The target was a bacterial protein with a NifU N-terminal domain, a family associated with iron-sulfur cluster assembly. Its site lay where a helix runs beside a β-sheet, presenting hydrophobic side chains among polar and charged ones.

Target sequence: MNLEKSKKRIAKRVKMSRQGYPEITIEYFGKAAGCADGVSVKFCLEEGAEIQEQRFSSVIDAREDEAIQSAMVKIIERSEAMSVVQIEGVTAVG

Starting nanobody (VHH): QVQLVETGGGLVQPGGSLRLSCTASGFTVSDKFMTWYRQAPGKQRELVAVIFDDPSDTNYTDSVRGRFTISRDNTKNMVYLQMNSLKPEDTAVYYCNVIFSPSWGQGTQVTVSS

In silico complex, binder last:
Amino acid sequence: MNLEKSKKRIAKRVKMSRQGYPEITIEYFGKAAGCADGVSVKFCLEEGAEIQEQRFSSVIDAREDEAIQSAMVKIIERSEAMSVVQIEGVTAVG
Amino acid sequence: QVQLVETGGGLVQPGGSLRLSCTASGFTVSDKFMTWYRQAPGKQRELVAVIFDDPSDTNYTDSVRGRFTISRDNTKNMVYLQMNSLKPEDTAVYYCNVIFSPSWGQGTQVTVSS
């Protein structure tokens, strides 16, 4: 799946998201707000359940990395998540 | 009962190779997205590789891309991780799992040291 289609599918899932479980949380992180060194995809099966975290690192920008974006689409679609939440922006880390 | 058993870890010198195996029981690996994770001392468990429903459809974390290959054998219900050109930073306990499963096996230790 190409980059632009992947980005649009993820954005649609976030926009059309219902509240509830299973829940996916997407958070981009990096040293600076202008470039995401990676992305965290957290999955929570039900309220109070252990959070499973999957991290992908990018040498360019995770938001523009076709492999990462395509993988996230497949993960989200197979998870059967009720809700998909994206944390706004790029979270600064050390 | 769903079970995953990781084997094949060991001590290896930098530049060496190892092949990890994951034996699955209680489900069919081709029906799931299968993953390898690793956890180094003092770090969170991180994704290494994923194999999707199409066996040619795989993804890797950048630090292992081109060196590691995930694969599966549907007749044996097994998943593999071929690790080449190993580096000290690859030292970790390696886990096989179904994506998003909360149930983890014991893992297999990989140590890369000169």
């Amino acid at each position: 799946m190409n980059l632009e289609k992947s980005k649009k599918r993820i954005a649609k899932r976030v926009k059309m998201s219902r509240q509830g479980y299973p829940e996916i949380t997407i958070e981009y992180f990096g040293k600076a707000a202008g470039c995401a060194d990676g992305v965290s995809v957290k999955f929570c099966l039900e309220e109070g359940a252990e959070i499973q975290e999957q991290r992908f690192s990018s040498v360019i920008d995770a938001r523009e990395d076709e492999a990462i974006q395509s993988a996230m689409v497949k993960i989200i679609e197979r998870s059967e998540a009720m809700s998909v939440v994206q944390i706004e922006g790029v979270t600064a880390v050390g | 009962q769903v079970q995953l058993v990781e084997t094949g870890g060991g001590l290896v010198q930098p530049g060496g190779s190892l092949r990890l195996s994951c034996t699955a029981s209680g489900f069919t690996v081709s029906d799931k997205f299968m993953t390898w994770y690793r956890q180094a001392p003092g770090k969170q468990r991180e994704l290494v590789a994923v194999i999707f429903d199409d066996p040619s459809d795989t993804n890797y974390t950048d630090s292992v891309r081109g060196r590691f290959t995930i694969s599966r054998d549907n007749t044996k219900n097994m998943v593999y991780l071929q690790m080449n050109s190993l580096k000290p930073e690859d030292t970790a306990v390696y886990y096989c799992n179904v994506i998003f499963s909360p149930s983890w096996g014991q893992g297999t230790q990989v140590t890369v040291s000169s």

Residues were numbered sequentially along each chain, without an antibody numbering scheme. All structures and binding outcomes were predictions, with no measured affinities behind them. Each mutant was made from the best design so far, called the parent sequence, and compared with it.

F52G removed a CDR2 ring that rested against A71, K74 and I75 of the target helix. The mutant came out behind in the prediction and was dropped. It could not be placed reliably on the target, perhaps because glycine left that surface uncovered and loosened the loop.

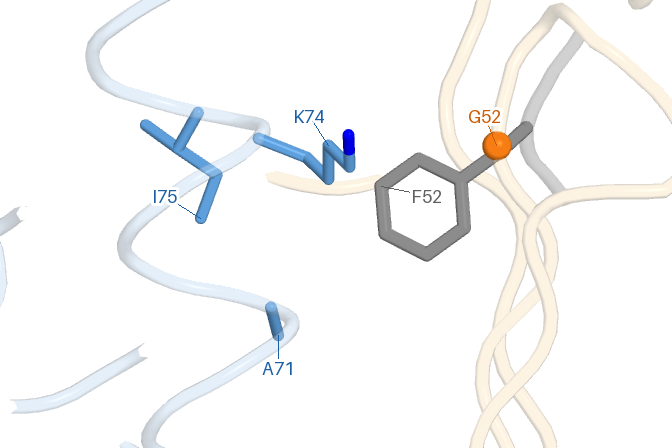
F52G near target A71, K74 and I75, with the old side chain gray, the new one orange and target residues blue. The close-ups each come from a single predicted structure, whose polar contacts are dashed; only those that persist from model to model count as bonds in the text.

F33Q, D57E and F100V were made together. In CDR1, F33 had lain against target K74 and R78; in CDR2, D57 had formed a salt bridge with K74; and in CDR3, F100 had touched F43, Q54, I75 and S79. The modelled interface deteriorated, and no dependable pose emerged. Losing both rings plausibly mattered more than lengthening the acid, but their effects could not be separated.

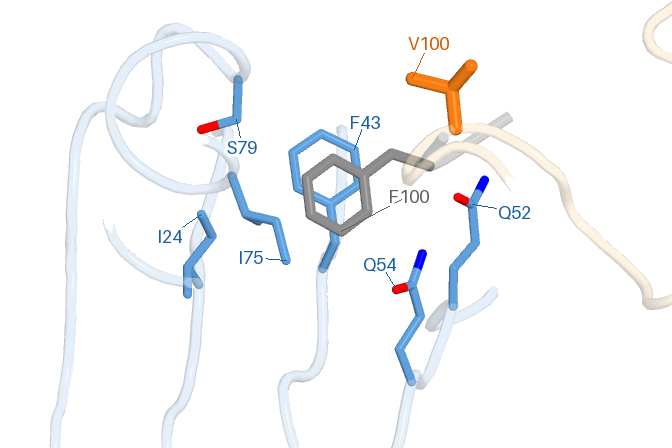
F100V with target I24, F43, Q52, Q54, I75 and S79.

F52G was paired with F100W, changing the ring on the target helix and the ring beside target F43 and I75. This mutant was a poorer predicted binder, with an uncertain placement. Since F52G had been unfavorable alone, the result said little about tryptophan.

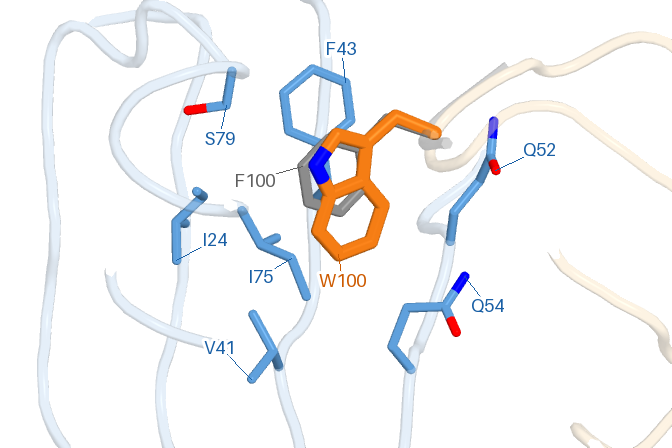
F100W with target I24, V41, F43, Q52, Q54, I75 and S79.

F33Q alone replaced the ring lying along target K74 and R78. It was predicted to impair binding, and the complex was poorly defined. Lysine and arginine have long hydrocarbon stems, which a flat ring probably covered better than a flexible amide could.

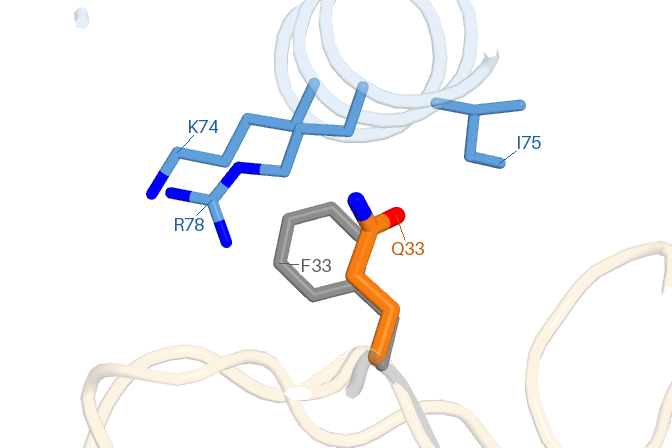
F33Q with target K74, I75 and R78.

F52K and F100Y altered the binder's contacts with target A71, K74 and I75, and with F43, Q54, I75 and S79, respectively. The pair came out behind, without a trustworthy pose. A lysine near target K74 may have been repelled, or the tyrosine hydroxyl may have fitted poorly in a largely nonpolar spot.

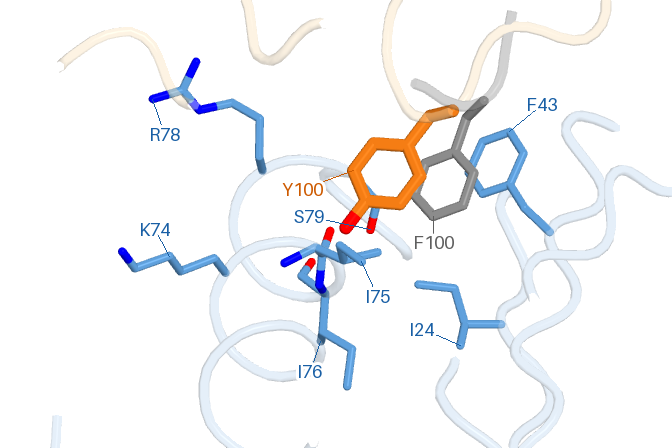
F100Y, laid onto the earlier design's pose, with target I24, F43, K74, I75, I76, R78 and S79.

F52D and N59R put charges in CDR2, where F52 had covered the helix and N59 had only grazed target F56. The modelled interface deteriorated, and the new side chains could not be located with confidence. Desolvating an aspartate against target A71 and I75 could have been costly, though the arginine may also have contributed.

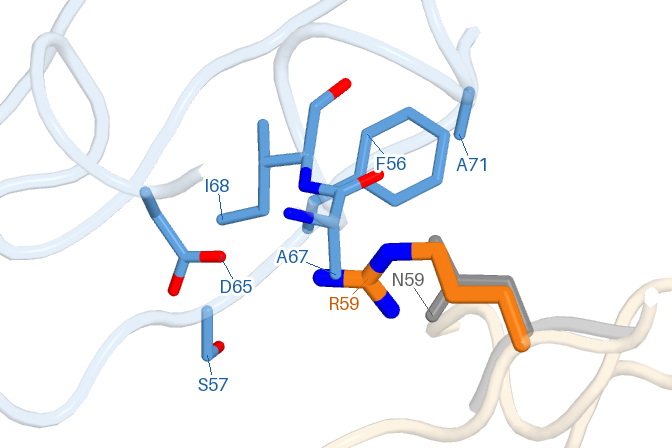
N59R with target F56, S57, D65, A67, I68 and A71.

F52Q and D57I replaced the same helix-facing ring and the acid paired with target K74. The mutant was a better predicted binder and became the parent sequence. Q52 only brushed target A71 and K74, and I57 had no consistent partner. Elsewhere, binder F33 reached target I75, and binder Y37 and N59 hydrogen-bonded to the backbone of target E53 and R55, respectively, while F100 lost target S79. The gain seemed to come from a shift in how the nanobody sat, and neither mutation could be credited alone.

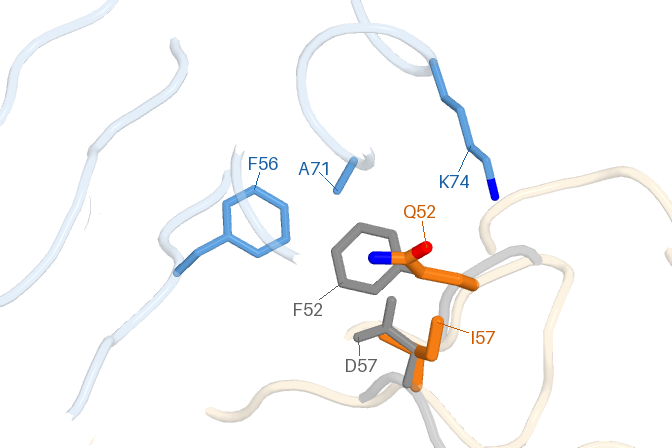
F52Q and D57I, with the old binder laid onto the new pose, near target F56, A71 and K74.

D31E lengthened a CDR1 acid that made marginal contact with target R78. Predicted binding was about the same, so the parent sequence stayed. E31 remained just as peripheral, suggesting that the extra reach found nothing useful.

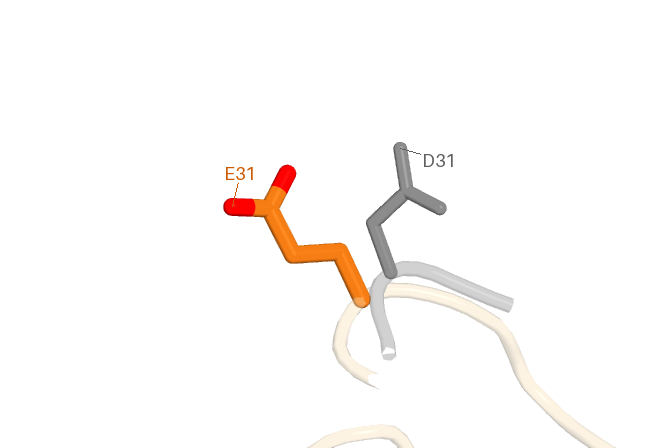
D31E, with no target residue close enough to be drawn.

N59R, now alone, replaced an asparagine that hydrogen-bonded to the backbone of target R55 and leaned on F56. The mutant fell far behind in the prediction and had no reliable pose. In this parent sequence, arginine apparently could not make up for the short polar contact with the strand.

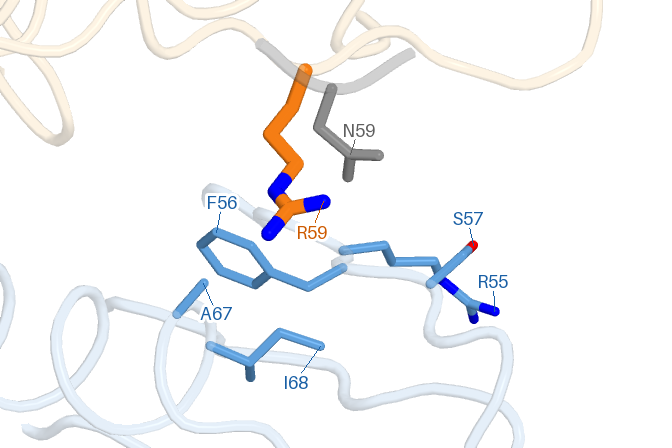
N59R with target R55, F56, S57, A67 and I68.

N59D exchanged that asparagine, with its contacts to target R55 and F56, for an acid of similar size. The modelled interface improved, and the mutation was carried forward. D59 hydrogen-bonded to the backbone of target S57, while binder F33 gained target A71 and framework L47 met target R55. A compact carboxylate is a good acceptor for a backbone NH, which may have helped seat the nanobody along the strand.

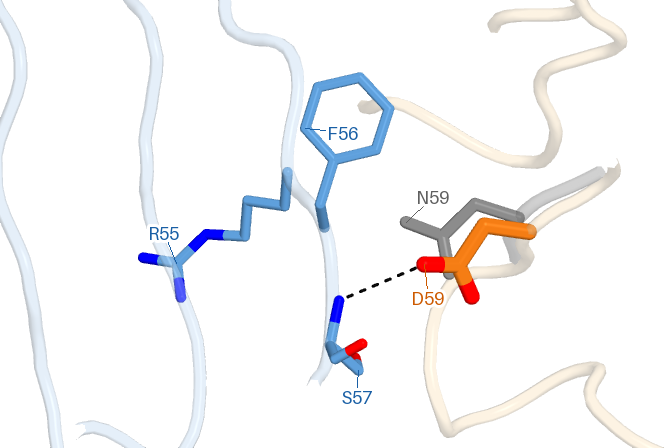
N59D with target R55, F56 and S57.

F33Y and D59W enlarged the ring on target A71, K74 and I75 and replaced the acid bonded to the S57 backbone. The result was a far poorer predicted binder whose position was unresolved. Tryptophan could not accept the same hydrogen bond, and the added hydroxyl may have crowded the helix; either could have been responsible.

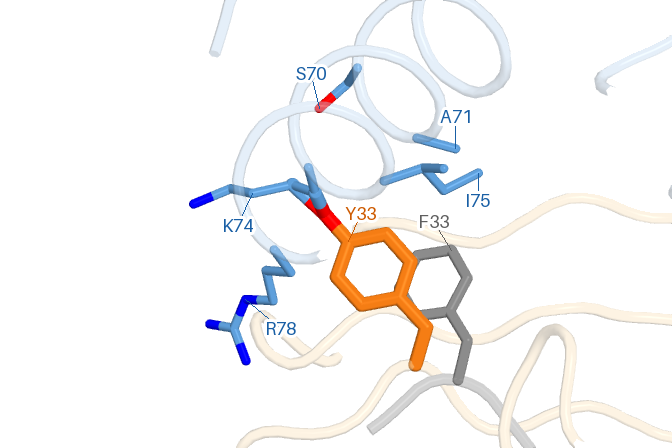
F33Y with target S70, A71, K74, I75 and R78.

D59L and F100Y changed that same S57 contact and the CDR3 ring, which by then touched target V41, F43, Q52, Q54 and I75. The modelled interface deteriorated sharply, leaving no credible pose. Leucine offered the strand no polar partner, a likely cost, although the tyrosine's share remained unknown.

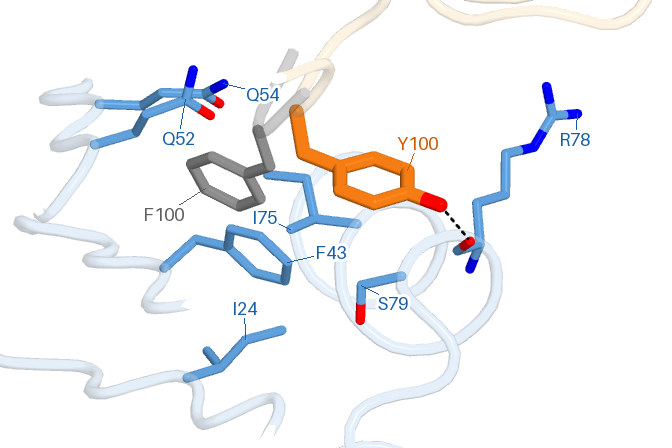
F100Y with target I24, F43, Q52, Q54, I75, R78 and S79.

Q52F restored the original ring where glutamine had only skimmed target F56 and A71. It was predicted to improve binding and joined the parent sequence. F52 now sat against both residues, probably filling the hydrophobic space between strand and helix more fully. This suggested that the earlier double mutant had gained through D57I, or through the combination, more than through glutamine itself.

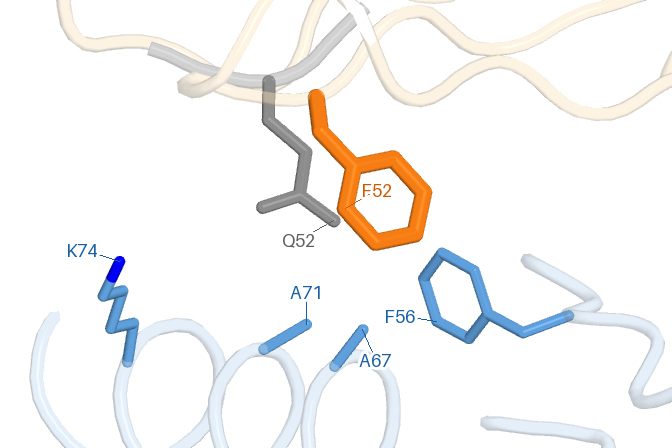
Q52F with target F56, A67, A71 and K74.

D31E, K32Q and D59R came together. The backbone of D31 had hydrogen-bonded to target R78, K32 had no lasting contact, and D59 had bonded to both backbone and side chain of target S57. The mutant came out ahead in the prediction, and all three mutations were kept. E31 preserved the backbone bond, Q32 stayed free, and R59 formed a salt bridge with target D65. Binder F33 and V50 gained target F56, and F52 gained A67. Binder F33 lost target K74, Y37 lost its bond to E53, and R45 lost a salt bridge with E50. Arginine had fared badly at this position before, so its value probably depended on its surroundings, which now included F52 and the CDR1 changes.

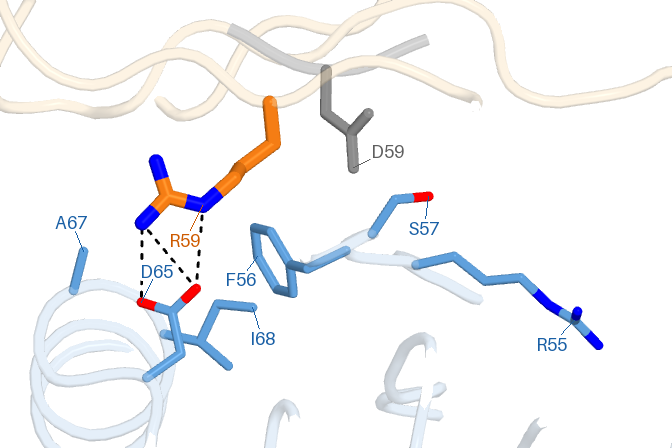
D59R with target R55, F56, S57, D65, A67 and I68.

D53L and S101G replaced a CDR2 acid salt-bridged to target K74 and R78 and a CDR3 serine in faint contact with target Q52. The modelled interface improved, giving a new parent sequence. L53 lay against K74, while G101 stayed marginal. Binder F33 regained K74 but left F56, and Y37 met target R55 and hydrogen-bonded to its backbone. Binder I57 lost target A67, and F100 lost V41. Exposed salt bridges often yield little after desolvation, so covering the lysine stem may have served better, though glycine could also have relaxed CDR3.

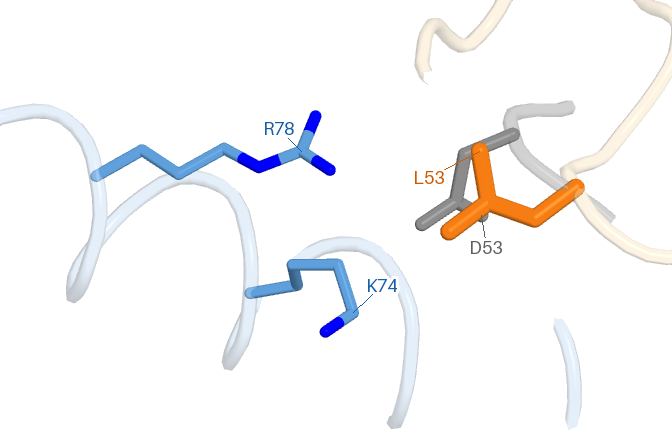
D53L with target K74 and R78.

F33I put a branched aliphatic side chain in place of the ring against target A71, K74 and I75. It was predicted to impair binding severely, and no convincing pose remained. Together with F33Q, this suggested that the position needed the ring's shape and reach as well as hydrophobicity.

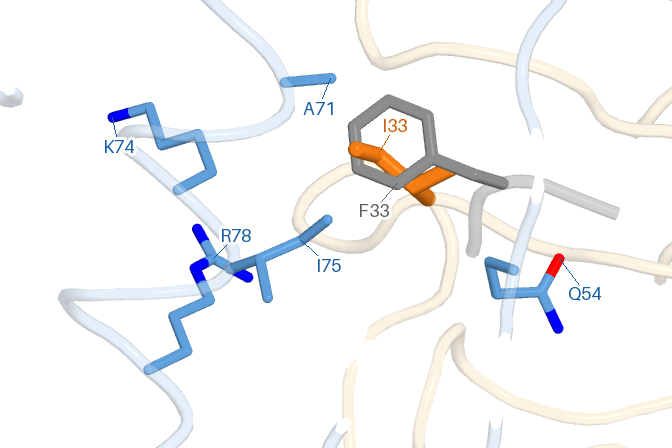
F33I with target Q54, A71, K74, I75 and R78.

The best design overall carried D31E, K32Q, D53L, D57I, N59R and S101G. It was a far better predicted binder than the starting nanobody, with a confidently modelled interface.

Final sequence: QVQLVETGGGLVQPGGSLRLSCTASGFTVSEQFMTWYRQAPGKQRELVAVIFLDPSITRYTDSVRGRFTISRDNTKNMVYLQMNSLKPEDTAVYYCNVIFGPSWGQGTQVTVSS

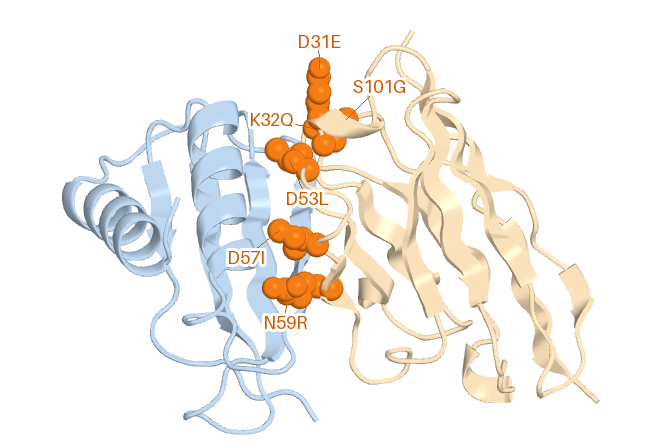
The whole final complex, with the target pale blue, the binder pale orange and side chains that differ from the start as orange spheres.

For this target, the predictions favored a core of binder phenylalanines: F33 on target A71, K74 and I75; F52 on F56, A67, I68 and A71; and F100 on F43, I75, R78 and S79. Binder L47, V50 and I99 extended the nonpolar cover along the strand, where binder T35, Y37 and the Y60 backbone hydrogen-bonded to target Q54, R55 and S57, respectively. These supporting positions were never varied.

Around that core, the predictions favored a polar partner at binder position 59, either aspartate for target S57 or, in the right background, arginine for D65. Hydrophobic residues at binder positions 53 and 57 were preferred to the acids paired with K74, though each arrived with another mutation. The changes to avoid were loss of the ring at binder position 33 and glycine at 52. Charges at 52, hydrophobic residues at 59 and replacements for F100 also appeared only in poorer predicted binders, but none was tested alone.